The target is a bacterial YdhG-like domain-containing protein, and the binder is a 117-residue nanobody.

Target sequence: MTSPAHQAIIDKIDPQKRQEIQQLHDLITSIVPDWEQWETKGIMGWGRYSYQGSSKACSGEWFHIGLSANKTGLSVYIIPSDENGMLPEQAKDKLGVASIGKSCIRTKSITKLNLPELEKLLKQAKSIIDS

Starting nanobody: QVQLQESGGGLVEAGGSLRLSCLGSGLISRFNSVGWFRQAPGKEREFVASINIDTGTTNYADSVKGRFTISRDNAKNTVYLQMSSLKPEDTAVYYCAGFQGPFDEVWGQGTQVTVSS

The two are predicted to dock like this:
Amino acid sequence: MTSPAHQAIIDKIDPQKRQEIQQLHDLITSIVPDWEQWETKGIMGWGRYSYQGSSKACSGEWFHIGLSANKTGLSVYIIPSDENGMLPEQAKDKLGVASIGKSCIRTKSITKLNLPELEKLLKQAKSIIDS
Amino acid sequence: QVQLQESGGGLVEAGGSLRLSCLGSGLISRFNSVGWFRQAPGKEREFVASINIDTGTTNYADSVKGRFTISRDNAKNTVYLQMSSLKPEDTAVYYCAGFQGPFDEVWGQGTQVTVSS
């Protein structure tokens, strides 16, 4: 189910990207149906937690999984880490045609992603947080 | 990808004032917060002041409370540090930094502030 906050973002996304964003949104929501859907900085978030960095300047609220789009592509954010580090980095060579940051998977189209591998990472993130 | 650039540093006599500026190459509203930090020679970089970009809430290190004021001007895409009652101990390179979430940090190159006695 898509929250009003997420629907408002989806409605503003370029029509050519909207179907792909909806497909990713459905995938994420099916994996974490009980996680809060909210928005920050134009990113659709699942889960909400408070963080504190090394300084009081680095505090706030953030999501565990995020999804956004712009004119050049799509971004999936996966924040939880395991003992080996950030999940997107560990799957760098398995995710298809994507630019992989520490917690961010960027691609021009979902047709270029290895969706089974992405689903595995999302389920791994759920397991880390819900355990 | 926002880059940050500090300006306004220089030489000033004790008791004087300076205003530092931190200009973003893109919208600073993408950050949760922006802060000022400083590093004196031979010392670790330390927190000076911060502002939450959304709420305007500010924080200050104890050593600068009552003397420094952080502010923002969204129309100019700039964060300011107004420094007054400057002391020789305030001598440092001052850095602006923007923070988005728990992991994303963007730092400027720094501007030198030198307070003469």
């Amino acid at each position: 189910m898509t929250s009003p906050a997420h629907q408002a973002i989806i409605d503003k996304i370029d029509p050519q990207k909207r179907q792909e964003i909806q497909q990713l949104h459905d995938l994420i929501t099916s994996i974490v149906p009980d996680w809060e859907q909210w928005e920050t900085k134009g990113i659709m978030g699942w889960g909400r937690y408070s963080y504190q960095g090394s300084s009081k300047a680095c505090s706030g609220e953030w999501f565990h999984i995020g999804l956004s789009a712009n004119k050049t592509g799509l971004s999936v954010y996966i924040i939880p880490s395991d003992e080996n580090g950030m999940l997107p980095e560990q799957a760098k060579d398995k995710l298809g045609v994507a630019s992989i940051g520490k917690s961010c998977i960027r691609t021009k189209s979902i047709t270029k992603l290895n969706l089974p591998e992405l689903e595995k990472l999302l389920k791994q993130a759920k397991s880390i947080i819900d355990s | 990808q926002v880059q940050l650039q500090e300006s306004g540093g220089g030489l000033v006599e004790a008791g004087g004032s300076l205003r530092l500026s931190c200009l973003g190459s893109g919208l600073i509203s993408r950050f949760n917060s922006v802060g000022w930090f400083r590093q004196a020679p031979g010392k670790e970089r330390e927190f000076v002041a911060s502002i939450n970009i959304d709420t305007g809430t500010t924080n200050y290190a104890d050593s600068v409370k009552g003397r420094f004021t952080i502010s923002r001007d969204n129309a100019k895409n700039t964060v300011y540090l107004q420094m007054s009652s400057l002391k020789p101990e305030d001598t440092a390179v001052y850095y602006c930094a923007g923070f988005q979430g728990p992991f994303d940090e963007v730092w400027g190159q720094g501007t030198q502030v030198t307070v003469s006695s």

The site spans target strands bearing Y51 and W62 and loops bearing K41, S55, A57, C58 and M86. Numbering is sequential along each chain, not an antibody scheme. Every structure and binding outcome here comes from computation, not experiment. Each variant makes swaps in the nanobody and is compared with the baseline, the best design so far.

## Variant 1

In N32R+S50A+F103Q, CDR1's N32 grazes target T40, K41, Y51 and W62, CDR2's S50 rests on target A57, and CDR3's F103 lies against target M86. Is predicted binding preserved?

Result: No, it's predicted to fall sharply, and no reliable binding position emerges. Crowding by arginine or loss of the greasy M86 contact could be responsible, but the swaps can't be separated.

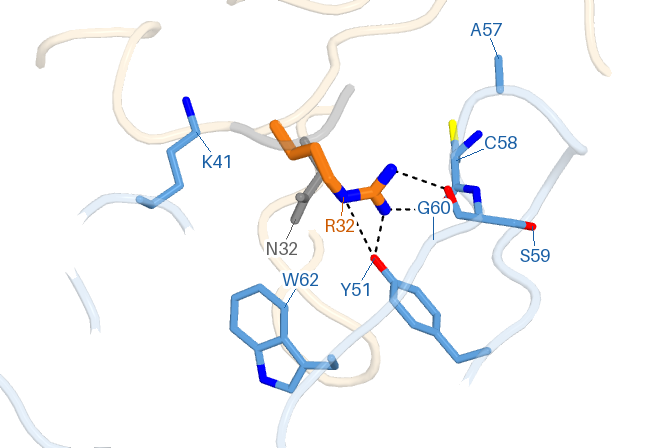
N32R near target K41, Y51 and W62, with the old side chain gray, the new one orange and target residues blue. Here and below, any dashes link polar atoms that lie close in one sampled model; the discussion ignores those that don't recur across predictions.

## Variant 2

F99A trims a CDR3 ring that covers target A57 and C58. What's it likely to do to binding?

Result: Likely diminish it greatly, the model predicts. Alanine still reaches C58 but loses A57. This target loop seems to need nonpolar cover, which nothing here replaces.

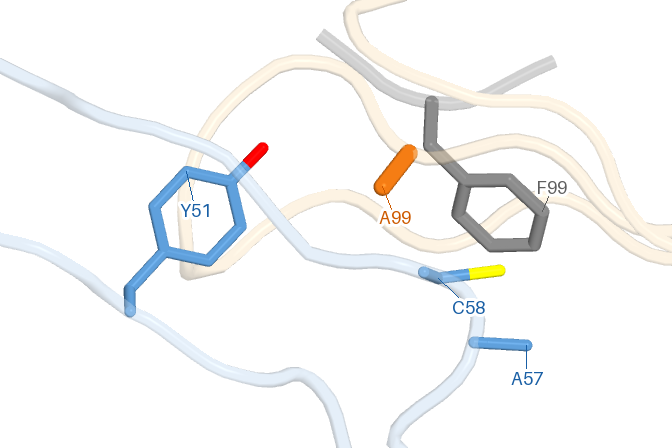
F99A beside target Y51, A57 and C58.

## Variant 3

S29 in CDR1 hydrogen-bonds through its backbone to target K41, S33 in CDR1 bonds to the backbone of target A57, and D54 in CDR2 forms a salt bridge with K41. Is predicted binding better after S29F+S33D+D54S, or not?

Result: Not. It's predicted to be far worse, with no trustworthy placement. Serine cannot balance the lysine's charge as aspartate does, though either other swap may also matter.

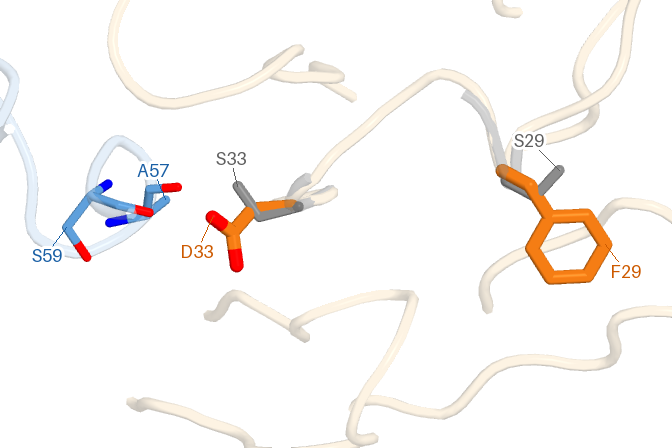
S29F+S33D overlaid on the earlier pose, with target A57 and S59.

## Variant 4

F31Y+N32T+S50D+G101I alters F31 in CDR1, whose backbone bonds to target K41, along with N32 at its light contacts, S50 on target A57, and CDR3's G101, which skims target Y51 and W62. Does modelled binding survive?

Result: No, it's modelled as much weaker, and the docking is uncertain. A charge against alanine, or bulk in place of glycine, may fit poorly.

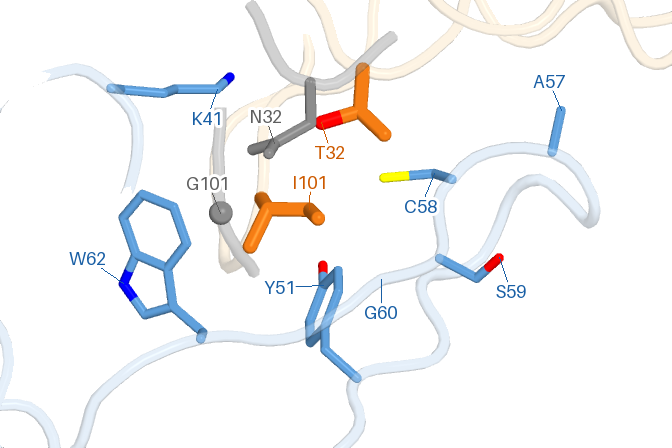
G101I+N32T near target K41, Y51 and W62.

## Variant 5

S33 bonds to target A57, F99 covers target A57 and C58, and G101 brushes target Y51 and W62. What's S33I+F99L+G101F likely to do to binding?

Result: Likely diminish it severely, by prediction. No credible complex forms. These nonpolar side chains could bury surface, but their shapes may not suit the space.

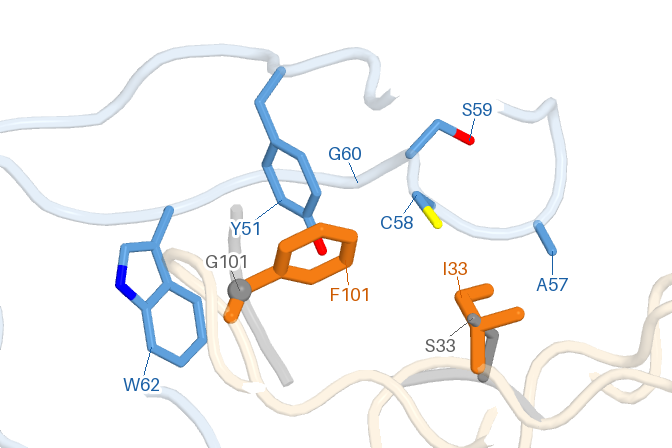
G101F+S33I superimposed on the earlier pose, with target Y51, A57, C58 and W62.

## Variant 6

G101V changes only the glycine lying lightly against target Y51 and W62. Is computed binding better, or not?

Result: Not. It's computed to be far worse, without a dependable pose. Glycine probably permits a tight turn or a close approach to the rings that larger residues prevent. That alone could explain variants 4 and 5.

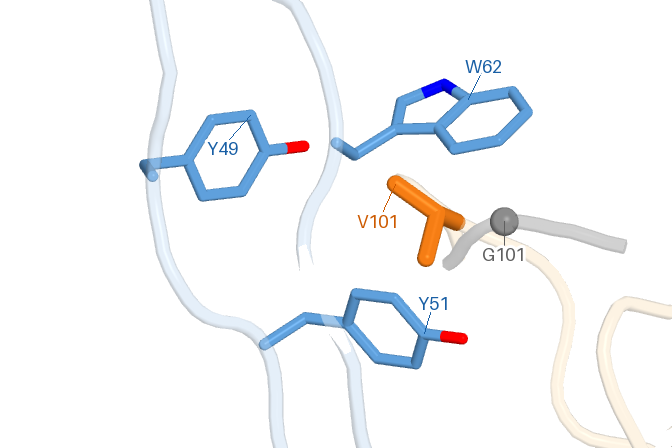
G101V near target Y49, Y51 and W62.

## Variant 7

S50W+D54Q+G101I+P102W replaces the serine on target A57, the aspartate paired with target K41, and the CDR3 glycine and proline facing target Y51 and W62, where the proline makes the firmer contact. Is predicted binding preserved?

Result: No, a large drop is predicted, and the nanobody finds no convincing fit. Losing G101 may be enough, so this says little about the other swaps.

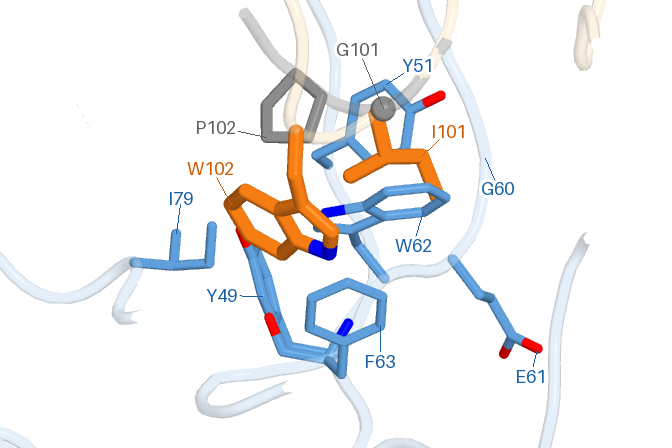
P102W+G101I laid over the earlier pose, with target Y49, Y51, W62 and I79.

## Variant 8

R30L replaces a CDR1 arginine that only grazes target K41. What's it likely to do to binding?

Result: Likely enhance it, according to the prediction, and R30L enters the baseline. Leucine also just grazes K41, so contacts don't explain the gain. Removing a positive charge near the lysine may ease repulsion.

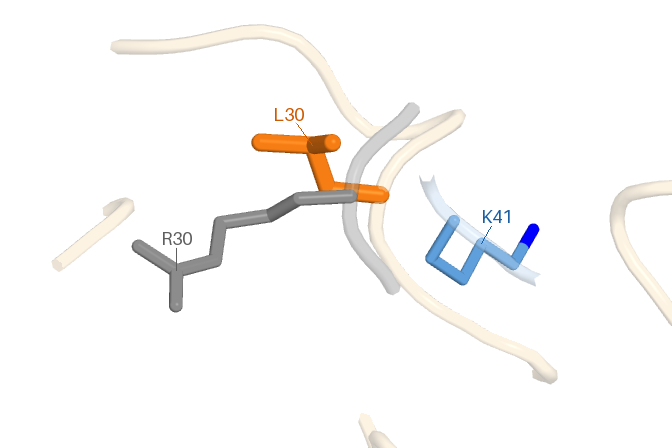
R30L beside target K41.

## Variant 9

D104W changes a CDR3 aspartate that has no lasting contact with the target. Is predicted binding better, or not?

Result: Not. It's predicted to be worse, so the baseline stays. W104 meets target C58, but the pose shifts. Nanobody Q1 and N59 gain hydrogen bonds to target R106 and S55, and F99 reaches target Y51. Meanwhile N32 loses its bond to Y51, and framework F47 and CDR2's S50 leave target K56 and A57. Perhaps the new ring competes with F99 for room.

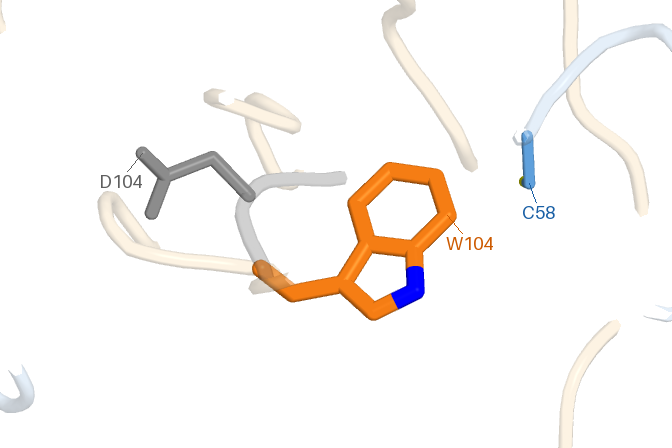
D104W beside target C58.

## Variant 10

In the baseline, N32 hydrogen-bonds to target Y51, S33 bonds to target A57, D54 pairs with target K41, and P102 sits against target Y51 and W62. Is modelled binding preserved in N32Q+S33L+D54E+P102E?

Result: No, it's modelled as greatly reduced, with no settled pose. Longer side chains may misplace polar bonds, and glutamate is a poor substitute for proline against aromatic rings. No single swap can be blamed.

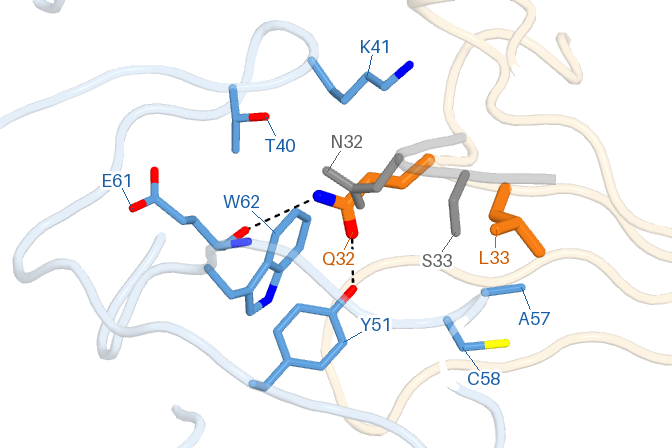
N32Q+S33L near target K41, Y51, A57 and W62.

## Variant 11

S33W+F99S+Q100F+D104W changes S33, bonded to target A57, and three CDR3 residues: F99 on target A57 and C58, Q100 on target W62, and D104, which has no steady partner. What's it likely to do to binding?

Result: Likely enhance it, the model predicts, and all four swaps join the baseline. W33 lies on target C58 and S59 and bonds to the S59 backbone, while F100 rests on W62. S99 loses steady contact, but W104 now covers A57 and C58.

Nanobody S50 trades packing on A57 for a bond to its backbone, N59 bonds to the target K56 backbone, and F47 moves from K56 to target S55. N32's bond to target Y51 disappears.

Shrinking F99 and adding W104 each hurt predicted binding alone. Together, one may make room while the other restores cover, although W33 and F100 could also account for the gain.

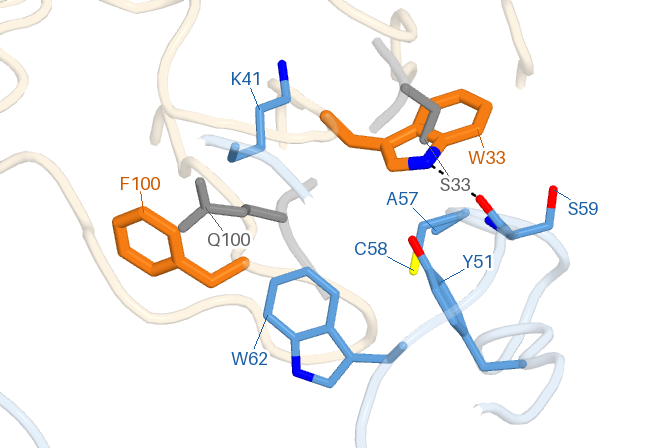
S33W+Q100F with target A57, C58, S59 and W62.

## Variant 12

The backbones of S29 and F31 bond to target K41, D54 forms its salt bridge there, and F100 lies on target W62. Is computed binding better after S29R+F31E+D54A+F100L, or not?

Result: Not. It's computed to be far worse. R29 and A54 lose steady contact, and E31 only brushes K41. L100 touches both K41 and W62, but the polar bonds around the lysine are gone, which plausibly explains the loss.

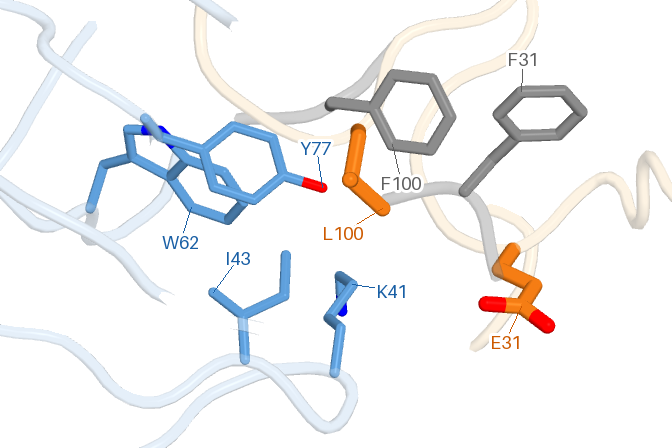
F100L+F31E near target K41, I43, W62 and Y77.

## Variant 13

E105L replaces a CDR3 glutamate that skims target S103. Is predicted binding preserved?

Result: Yes, essentially preserved in the prediction. Leucine makes no steady contact, suggesting this position contributes little in the current pose. The baseline keeps E105.

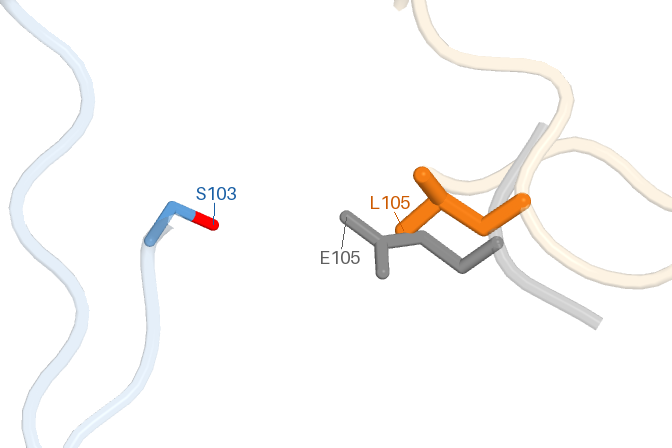
E105L near target S103.

## Variant 14

S29 bonds through its backbone to target K41, F100 rests on target W62, and F103 now lies against target I79 and M86. What's S29Q+F100M+F103V likely to do to binding?

Result: Likely enhance it, by prediction, and this becomes the baseline. Q29 keeps the backbone bond, and M100 reaches target Y77 as well as W62. V103 gives up I79 but touches target M86, K102 and S103. Nanobody N32 settles on W62, and E105 meets K102 and bonds to its backbone. Flexible methionine and compact valine may let CDR3 sit closer, though no swap is tested alone.

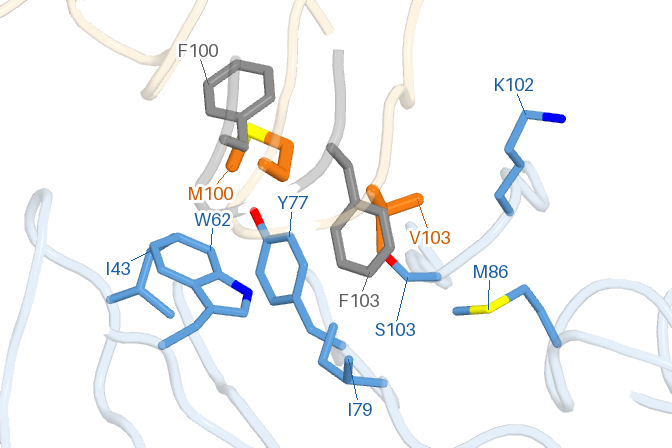
F103V+F100M with target W62, Y77, M86, K102 and S103.

## Variant 15

N59 in CDR2 bonds to the backbone of target K56, G101's backbone now bonds to target Y51, and P102 presses against target Y51 and W62. Is predicted binding better after N59I+G101L+P102V, or not?

Result: Not. It's predicted to be far worse, with no reliable placement. Isoleucine lacks asparagine's bonding amide, and replacing the glycine and proline probably reshapes the loop.

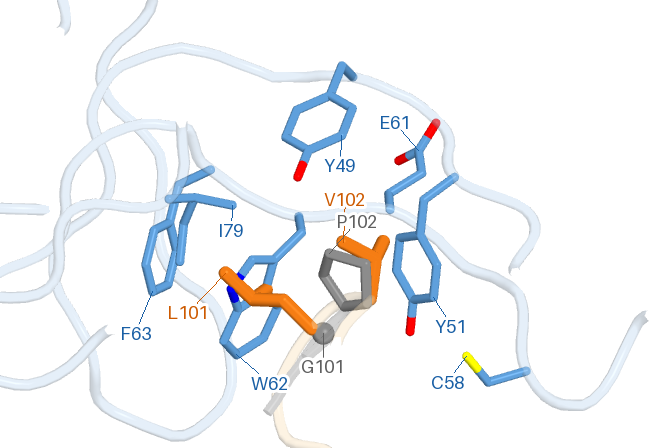
P102V+G101L overlaid on the earlier pose, with target Y49, Y51, W62 and I79.

## What this target wants

The best design is variant 14, carrying S29Q+R30L+S33W+F99S+Q100M+F103V+D104W. It is predicted to bind far better than the start, with a confidently modelled interface.

Final nanobody: QVQLQESGGGLVEAGGSLRLSCLGSGLIQLFNWVGWFRQAPGKEREFVASINIDTGTTNYADSVKGRFTISRDNAKNTVYLQMSSLKPEDTAVYYCAGSMGPVWEVWGQGTQVTVSS

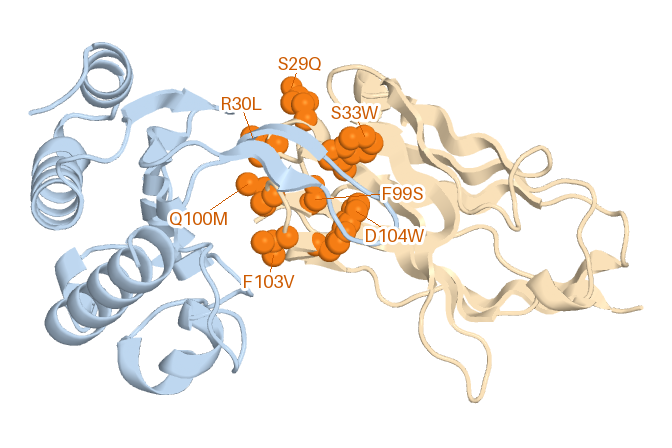
The final complex, with the target pale blue, the nanobody pale orange and side chains changed from the start as orange spheres.

Around target K41, the predictions favor backbone hydrogen bonds from nanobody positions 29 and 31, aspartate at 54, and leucine over arginine at 30. Every variant replacing D54 fares badly, though always alongside other swaps.

Against target Y51 and W62, they favor G101 and P102, with the most direct evidence for glycine. Methionine at 100 extends nonpolar contact to target Y77.

The target loop at A57 and C58 appears to want aromatic cover. The favored arrangement combines W33 and W104 with a small residue at 99, while polar S50 and N59 bond to the loop's backbone.

At the edge, compact, nonpolar V103 meets target M86. In the final model, nanobody E105 bonds along target K102 to C104, and Q1 bonds to target R106.

The predictions argue against adding a side chain at 101, dismantling the bonds around target K41, shrinking F99 without replacement cover, or adding W104 alone while F99 remains.